The target was a Nudix hydrolase domain-containing protein from the cyanobacterial family Nostocaceae. The binding site consisted mostly of loops and neighbouring strands, with a mixture of aromatic, small and charged residues.

Target sequence: MSTQPIIKKAIAYVTNKDELMVFTHTDFPDAGVQVPAGTVEESEEPSEAVLREVYEESGVKGVCIIELLGIYQYNMTPYRNEIQERYVYHLELTQSTPSTWRHWEIHSSTSKNPIAFDFYWVKLDSSNVALAGGQGYFLSKLVRKIKNSGSSTNA

The starting design was a 67-residue minibinder with three helices: MNYEEQLRLAKAIVEGSQREDPFFLPSFIRRLGDLAARAEAGDPEGRRQFEALMDPWEPVFRRDFLD

Modelled complex:
Amino acid sequence: MSTQPIIKKAIAYVTNKDELMVFTHTDFPDAGVQVPAGTVEESEEPSEAVLREVYEESGVKGVCIIELLGIYQYNMTPYRNEIQERYVYHLELTQSTPSTWRHWEIHSSTSKNPIAFDFYWVKLDSSNVALAGGQGYFLSKLVRKIKNSGSSTNA
Amino acid sequence: MNYEEQLRLAKAIVEGSQREDPFFLPSFIRRLGDLAARAEAGDPEGRRQFEALMDPWEPVFRRDFLD
């Protein structure tokens, strides 16, 4: 029985009302629709990582964590010999954003050029947002949560 | 990534497409698989298109897989 390293990842479901913040890679749309995510650093809690990743990838600081939706494992074989322990947070937007925007992130380990992301909002109506990389694991839970909150708090 | 590394990665991506919850989109996997197969068969245009696909993708691979 082989042992695979377990790597902690944080995934951000950032909402504004019934919409979810998503992005595509400007230069590689074939990477699919994604949400902010990244590796939890050794000195960092997953909740700290998710806030950092939202800022680094989207440029947005005005978010607050609502809850941890859950944790799941994603086996990266055959791509890499690792298991990702993915912490998925629901966050709520607390500032305004444009309806679409582009943001750049630098990854110095393999490339000196920034990576461009095109951000936009999609409606959470059980519609058909297929997130790449298995990131959609808790999307149905989020949809039910938002739907129930809207019904309960009709004002 | 050099060509041999690109081919190894492409094959891994195609293999991973059989998972219940695959990492990459089916349309990308199909295009990648077609180009990789043409490149391995010695099609010069296939190889050119394969490398043109894979070369600029390294930062995305780094971000999505390594960081």
């Amino acid at each position: 029985m082989s042992t695979q390293p377990i790597i902690k990842k944080a995934i951000a479901y950032v909402t504004n009302k019934d919409e979810l913040m998503v992005f595509t890679h400007t230069d590689f749309p074939d990477a699919g629709v994604q949400v902010p995510a990244g590796t939890v650093e050794e000195s960092e809690e997953p909740s700290e990582a998710v806030l950092r990743e939202v800022y680094e990838e989207s440029g947005v600081k005005g978010v607050c964590i609502i809850e941890l939706l859950g944790i799941y494992q994603y086996n990266m074989t055959p791509y890499r010999n690792e298991i990702q322990e993915r912490y998925v947070y629901h966050l709520e937007l607390t500032q305004s954003t444009p309806s679409t925007w582009r943001h750049w992130e630098i990854h110095s380990s393999t490339s000196k050029n920034p990576i461009a992301f095109d951000f936009y909002w999609v409606k959470l109506d059980s519609s058909n947002v297929a997130l790449a990389g298995g990131q959609g694991y808790f999307l149905s839970k989020l949809v039910r949560k938002i739907k129930n909150s809207g019904s309960s708090t009709n004002a | 990534m050099n060509y041999e590394e690109q081919l190894r990665l492409a094959k891994a991506i195609v293999e991973g497409s059989q998972r219940e919850d695959p990492f990459f989109l089916p349309s990308f996997i199909r295009r990648l698989g077609d180009l990789a197969a043409r490149a391995e068969a010695g099609d010069p245009e296939g190889r050119r298109q394969f490398e043109a696909l894979m070369d600029p993708w390294e930062p995305v691979f780094r971000r999505d897989f390594l960081d």

All structures and outcomes here were computed predictions, not laboratory measurements. Each variant was made from the best design so far, called the parent sequence, and every change was to the binder.

## Variant 1: position 13

Ile13 to Val was predicted to bind more weakly than the starting design. In the first helix, Ile13 had rested against target Tyr79. Valine keeps the branched shape but is one carbon shorter, so it may have reached the ring less well. The variant could not be placed reliably on the target, which left that explanation untested, and the parent sequence was kept.

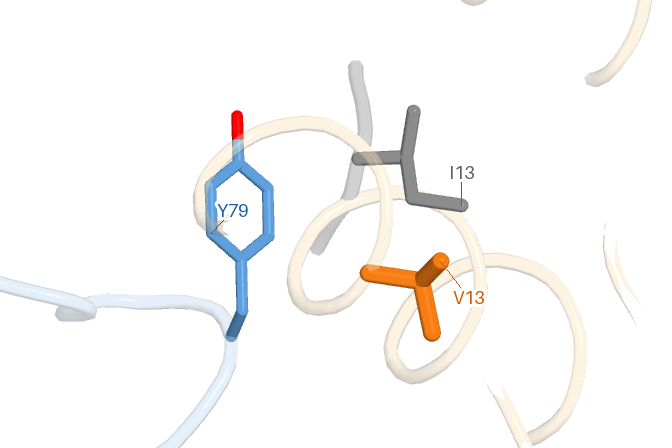
Ile13 to Val, laid onto the parent pose near target Tyr79, with the old side chain gray, the new one orange and the target blue. The close-ups each come from a single predicted structure, whose polar contacts are dashed; the text follows the consensus of the predictions, so the two can differ.

## Variant 2: positions 15, 24 and 63

Glu15 to Asp, Phe24 to Ser and Arg63 to Thr together made the modelled interaction weaker. In the parent sequence, Glu15 in the first helix touched target Pro78, and Phe24 in the following loop touched target Tyr79. Arg63, in the third helix, formed a salt bridge with target Glu57, hydrogen-bonded to target Gln34 and lay against target Ile115 and Phe117.

All three replacements were shorter, and threonine lacks arginine's charge as well as its reach. No dependable binding arrangement emerged, however, and no single change could be blamed. The set was dropped.

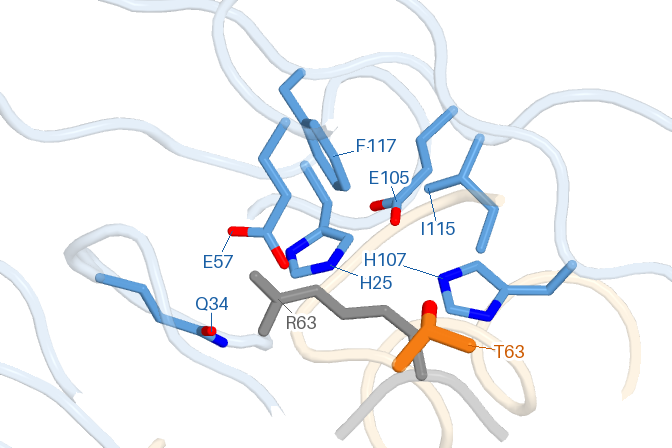
Arg63 to Thr, laid onto the parent pose among target residues including Gln34, Glu57, Ile115 and Phe117.

## Variant 3: position 16

Gly16 to Trp was predicted to be damaging and was not kept. This first-helix glycine had only grazed target Pro78 and Tyr79. Such a light contact can mean either room to grow or a gap too narrow for a large side chain. The result suggested that tryptophan did not fit, although the variant's position was too uncertain to show a clash.

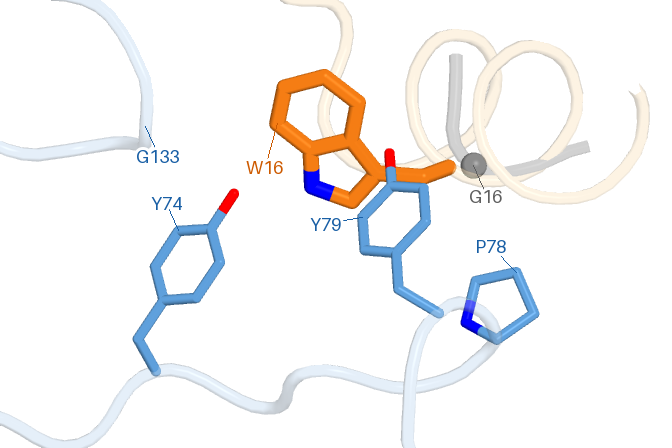
Gly16 to Trp, overlaid on the parent pose with target Tyr74, Pro78, Tyr79 and Gly133.

## Variant 4: position 13

For Ile13 to Leu, the predicted effect was negative. The modelled complex was unreliable, so the fate of the contact with target Tyr79 was unknown. Leucine matches isoleucine in size and is similarly hydrophobic, but branches farther from the backbone. Taken with the valine result, this suggested that both shape and size mattered, and Ile13 stayed.

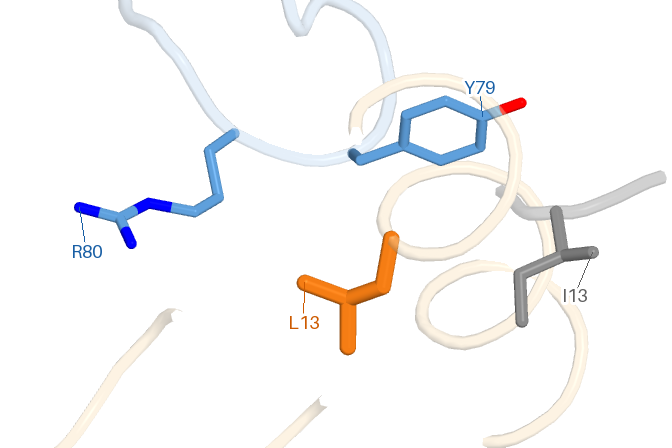
Ile13 to Leu, overlaid on the parent pose with target Tyr79 and Arg80.

## Variant 5: position 64

Asp64 to Phe was predicted to bind far more tightly. The aspartate, in the third helix, had hydrogen-bonded to target Gln34. The phenylalanine instead nestled against target His25, Ala31 and Gln34, suggesting that this patch suited a broad nonpolar ring better than a small charged group. Even polar side chains such as histidine and glutamine offer flat faces for packing.

Elsewhere, binder Leu25 gained a backbone hydrogen bond with target Asp30. The binder also gave up the backbone bond from its Phe23 to target Gly133, the salt bridge from its Arg31 to target Asp30, and the contact of its Leu66 with target Arg80. Despite those losses, this variant became the parent sequence.

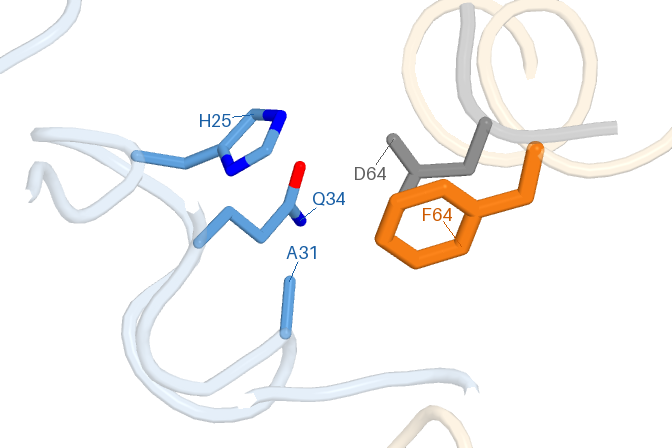
Asp64 to Phe, with target His25, Ala31 and Gln34.

## Variant 6: position 20

Glu20 to Arg was predicted to be tolerated, leaving the modelled interaction about the same. Neither side chain made a lasting contact with the target from this loop position, which probably explained why reversing the charge mattered so little. The parent sequence retained Glu20.

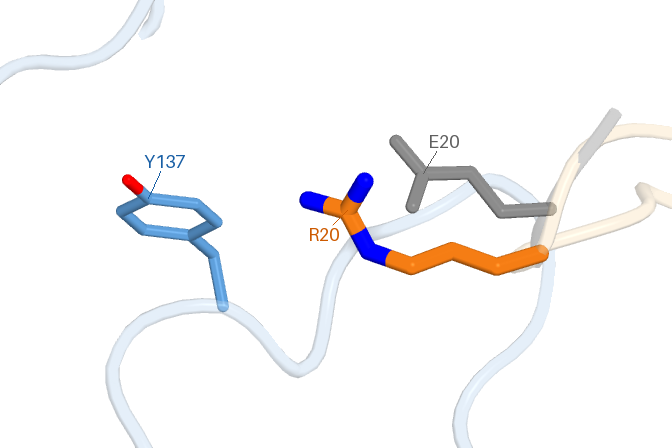
Glu20 to Arg, with target Tyr137.

## Variant 7: positions 22, 56 and 60

Pro22 to Gln, Pro56 to Ile and Val60 to Ala were together expected to reduce affinity greatly. Loop position 22 kept its backbone hydrogen bond with target Gly133, and position 56 in the third helix still only brushed target Phe28. Val60, a turn farther along, had touched both target His25 and Phe28, whereas alanine reached only the latter.

Binder Arg63 also lost its hydrogen bond to target Gln34. A new backbone bond from binder Phe23 to target Gly32 and new packing of binder Pro59 against target Phe28 did not compensate. Looser packing around target His25 was a plausible cause, though the changes were not separated. None was carried forward.

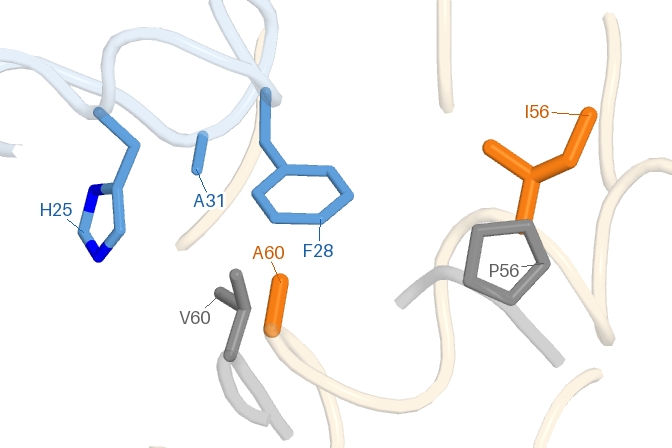
Val60 to Ala and Pro56 to Ile, with target His25, Phe28 and Ala31.

## Variant 8: position 19

With Arg19 to Asp, the modelled interaction became much weaker. From the loop after the first helix, Arg19 had hydrogen-bonded to the backbone of target Asn75 and Thr77. Arginine is long and can donate hydrogen bonds to backbone carbonyls, which the short, negative aspartate cannot do. Losing that anchor was a likely explanation, but the variant had no trustworthy placement to confirm it. Arg19 was retained.

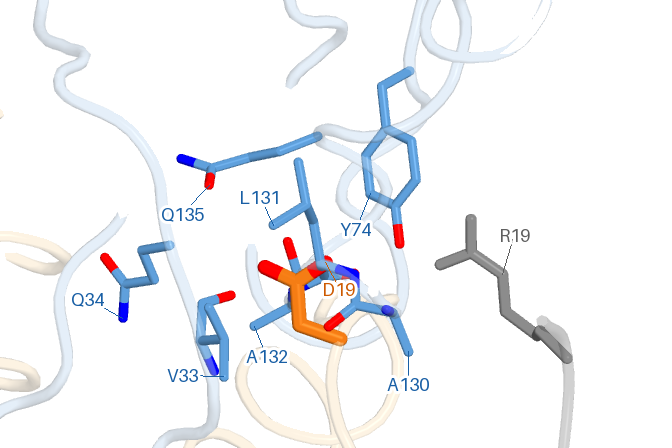
Arg19 to Asp, laid onto the parent pose with target residues including Tyr74, Leu131 and Ala132.

## Variant 9: positions 20 and 25

The combination of Glu20 to Pro and Leu25 to Asp was predicted to bind more weakly. Position 20 still had no stable target contact. Asp25, in the same loop, preserved leucine's packing and backbone hydrogen bond with target Asp30, but brought two negative charges close together. Binder Pro56 meanwhile gained firmer contact with target Phe28. Either charge repulsion or proline's restriction of the loop could have been responsible, and the parent sequence was unchanged.

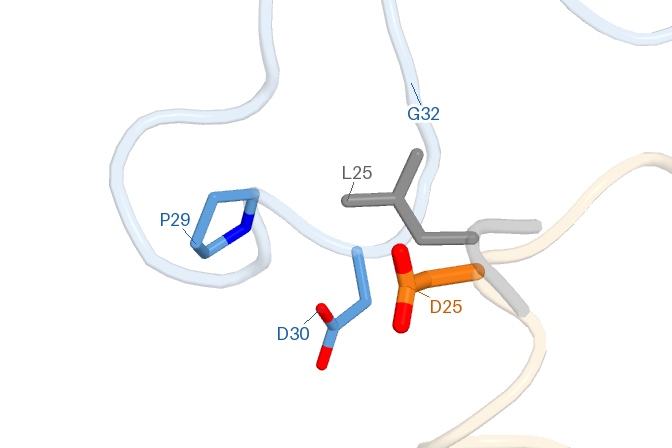
Leu25 to Asp, with target Pro29, Asp30 and Gly32.

## Variant 10: positions 15 and 65

Glu15 to Leu with Phe65 to Tyr had a negative predicted effect. Leu15 touched target Pro78 just as glutamate had. In the third helix, Tyr65 kept phenylalanine's contact with target Tyr79 and its backbone hydrogen bond to target Arg80, but no longer packed against target Met76.

The added hydroxyl may have suited that nonpolar spot poorly, although an effect of Leu15 could not be excluded. New backbone bonds, from binder Asp21 to target Gly133 and Gly134 and from binder Phe23 to target Gly32, did not rescue the variant, which was set aside.

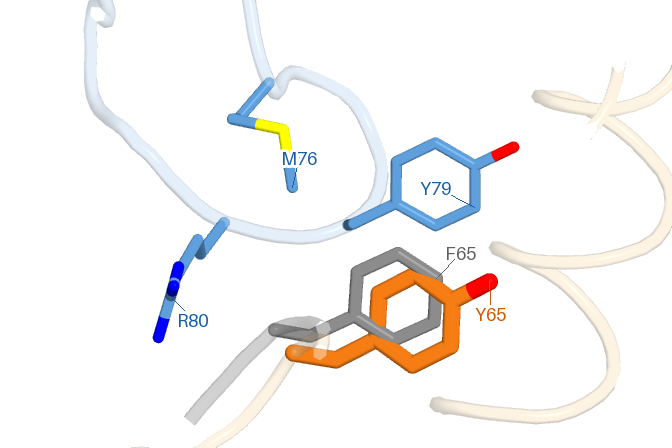
Phe65 to Tyr, with target Met76, Tyr79 and Arg80.

## Variant 11: positions 23, 27 and 64

Phe23 to Val, Ser27 to Met and Phe64 to Val were jointly predicted to be severely damaging. The binder's Phe23 had extended from its loop to target Tyr74, Met76, Tyr79 and Gly133, while Phe64 covered target His25, Ala31 and Gln34. Ser27, in the second helix, had made only glancing contact with target Asp30.

Replacing two well-packed rings with valines probably removed too much contact surface. No credible complex was obtained, so the share of each change remained unknown, and all were discarded.

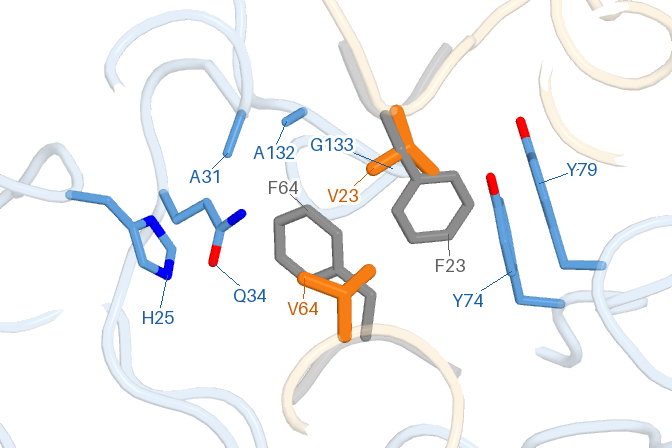
Phe23 to Val and Phe64 to Val, with target residues including His25, Gln34, Tyr74 and Tyr79.

## Variant 12: positions 25 and 56

Leu25 to Asp paired with Pro56 to Ala was expected to enhance affinity, and became the parent sequence. Asp25 again kept the packing and backbone bond with target Asp30 despite their like charges. Ala56, like proline, only skimmed target Phe28. Binder Asp21 and Phe23 gained backbone bonds with target Gly133 and Gly32, respectively, while that phenylalanine lost contact with target Tyr74.

These contacts did not clearly explain the gain. Alanine generally suits a helix better than proline, and Asp25 had also appeared in the unfavourable variant 9, so Ala56 was a plausible contributor. It was never tested alone.

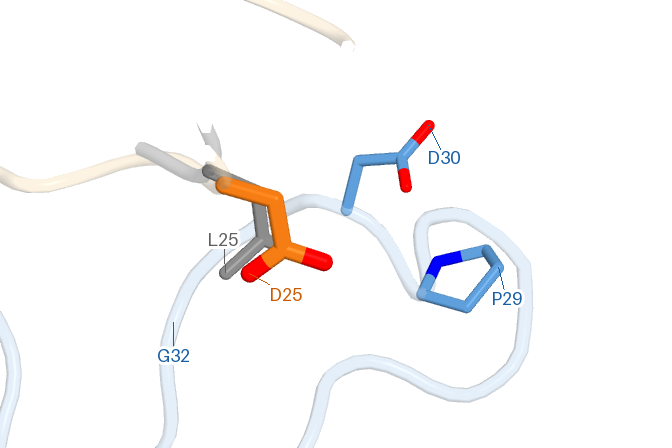
Leu25 to Asp, beside target Pro29, Asp30 and Gly32.

## Variant 13: positions 18, 23 and 25

The modelled interaction got stronger with Gln18 to Lys, Phe23 to Tyr and Asp25 to Leu combined. Position 18, in the first helix, had no persistent target contact before or after. Tyr23 kept the backbone bond with target Gly32 and the packing against target Tyr79 and Gly133. It lost contact with target Met76 but gained a hydrogen bond to target Arg86, a suitable partner for a tyrosine hydroxyl.

Restoring Leu25 removed the negative charge beside target Asp30 while preserving the contacts there. The new hydrogen bond and the relief of repulsion may both have helped, and all three changes entered the parent sequence.

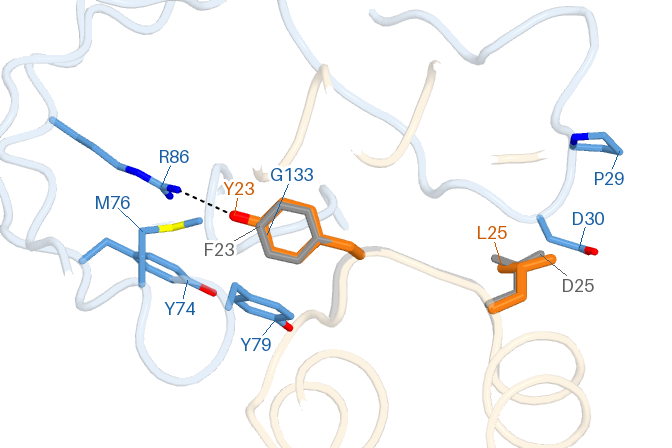
Phe23 to Tyr and Asp25 to Leu, with target residues including Asp30, Met76, Tyr79 and Arg86.

## Variant 14: position 13

Ile13 to Gln was predicted to bind far more weakly and was rejected. Isoleucine had leaned on target Tyr79, whereas glutamine found no consistent partner and the binder sat differently on the target. Since valine and leucine had also fared poorly, isoleucine's particular hydrophobic shape appeared to help position the first helix.

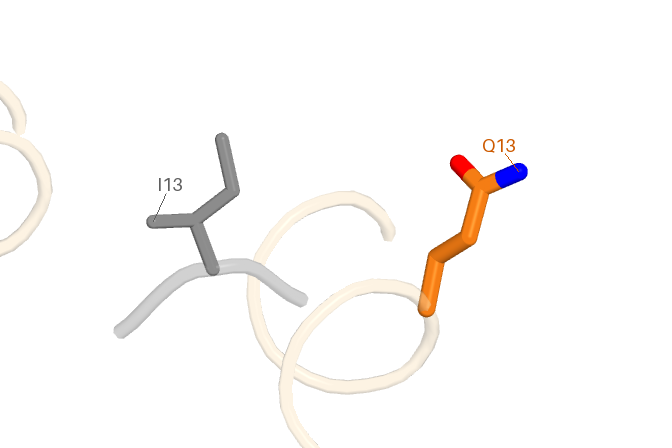
Ile13 to Gln, with the parent binder laid onto the new pose and no target residue near enough to draw.

## Variant 15: positions 19, 21 and 56

Arg19 to Gln, Asp21 to Tyr and Ala56 to Lys were together expected to reduce affinity. Gln19 kept the hydrogen bond to the backbone of target Thr77, lost the one to target Asn75, and hydrogen-bonded to target Tyr74 in place of packing against it. In the same loop, Tyr21 exchanged a backbone bond with target Gly133 for one to target Tyr74, and touched target Gly134.

Lys56 made fuller contact with target Phe28 than alanine had. Binder Tyr23 gained packing against target Tyr74 but lost its backbone bond with target Gly32. Poorer anchoring to the target backbone would fit both this result and variant 8, though no change was isolated here. The parent sequence stood.

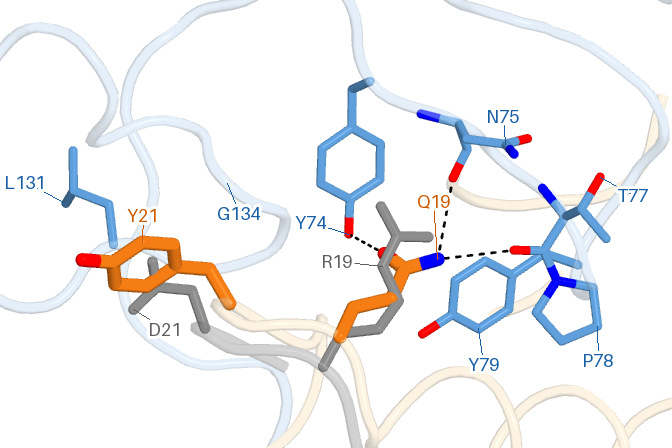
Asp21 to Tyr and Arg19 to Gln, with target residues including Tyr74, Asn75, Thr77 and Gly134.

## Variant 16: position 65

Phe65 to Leu had a strongly negative predicted effect and was not adopted. Leucine kept the contact with target Tyr79 and the backbone bond to target Arg80 but, like tyrosine earlier, lost target Met76. Nearby, binder Arg63 lost its packing against target Phe23 and its hydrogen bonds to target His25 and Gln34.

New contacts of binder Ala12 with target Tyr79 and binder Asp21 with target Gly134 did not make up for this. The phenylalanine ring seemed both to fill its own site and to help hold the neighbouring arginine in place.

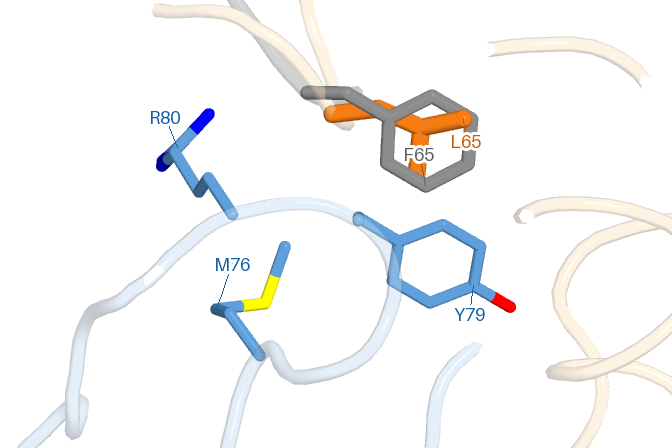
Phe65 to Leu, with target Met76, Tyr79 and Arg80.

## What the predictions favoured

The best design was variant 13: MNYEEQLRLAKAIVEGSKREDPYFLPSFIRRLGDLAARAEAGDPEGRRQFEALMDAWEPVFRRFFLD

It differed from the start by Gln18 to Lys, Phe23 to Tyr, Pro56 to Ala and Asp64 to Phe. Its interface was modelled with confidence, and it was predicted to bind far more tightly than the starting design.

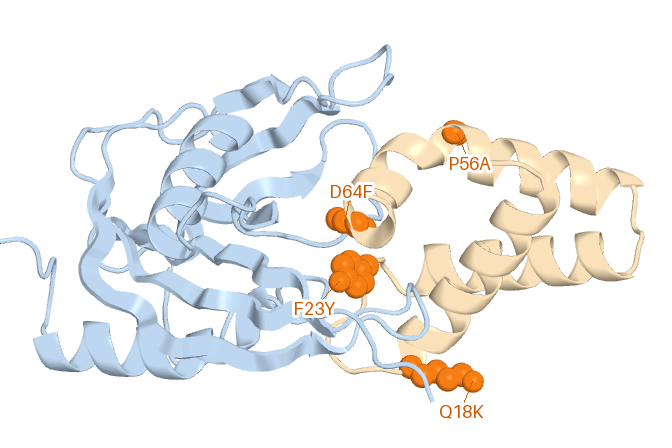
The whole final complex, with the target pale blue, the binder pale orange and the side chains that differ from the start as orange spheres.

In the binder's third helix, the predictions favoured phenylalanine at position 64, against target His25, Ala31 and Gln34, and at position 65, against target Met76 and Tyr79. They also favoured isoleucine at 13, against target Tyr79, and a long hydrogen-bond donor, arginine, at 19 to reach the target backbone. Each of these preferences was supported by a single change.

Combined changes gave less direct support to an aromatic ring at binder position 23, where tyrosine reached target Arg86, to valine at 60 on target Phe28, and to arginine at 63 beside target Glu57. Alanine at 56 and an uncharged leucine at 25 completed the best combination, though their separate contributions remained uncertain.

The predictions argued against tryptophan at 16, against shrinking the side chains that anchored the interface, and against assuming that similar residues were interchangeable at 13 or 65. Extra hydrogen bonds did not guarantee a gain: the clearest predicted improvement came from trading one for a well-fitted aromatic ring.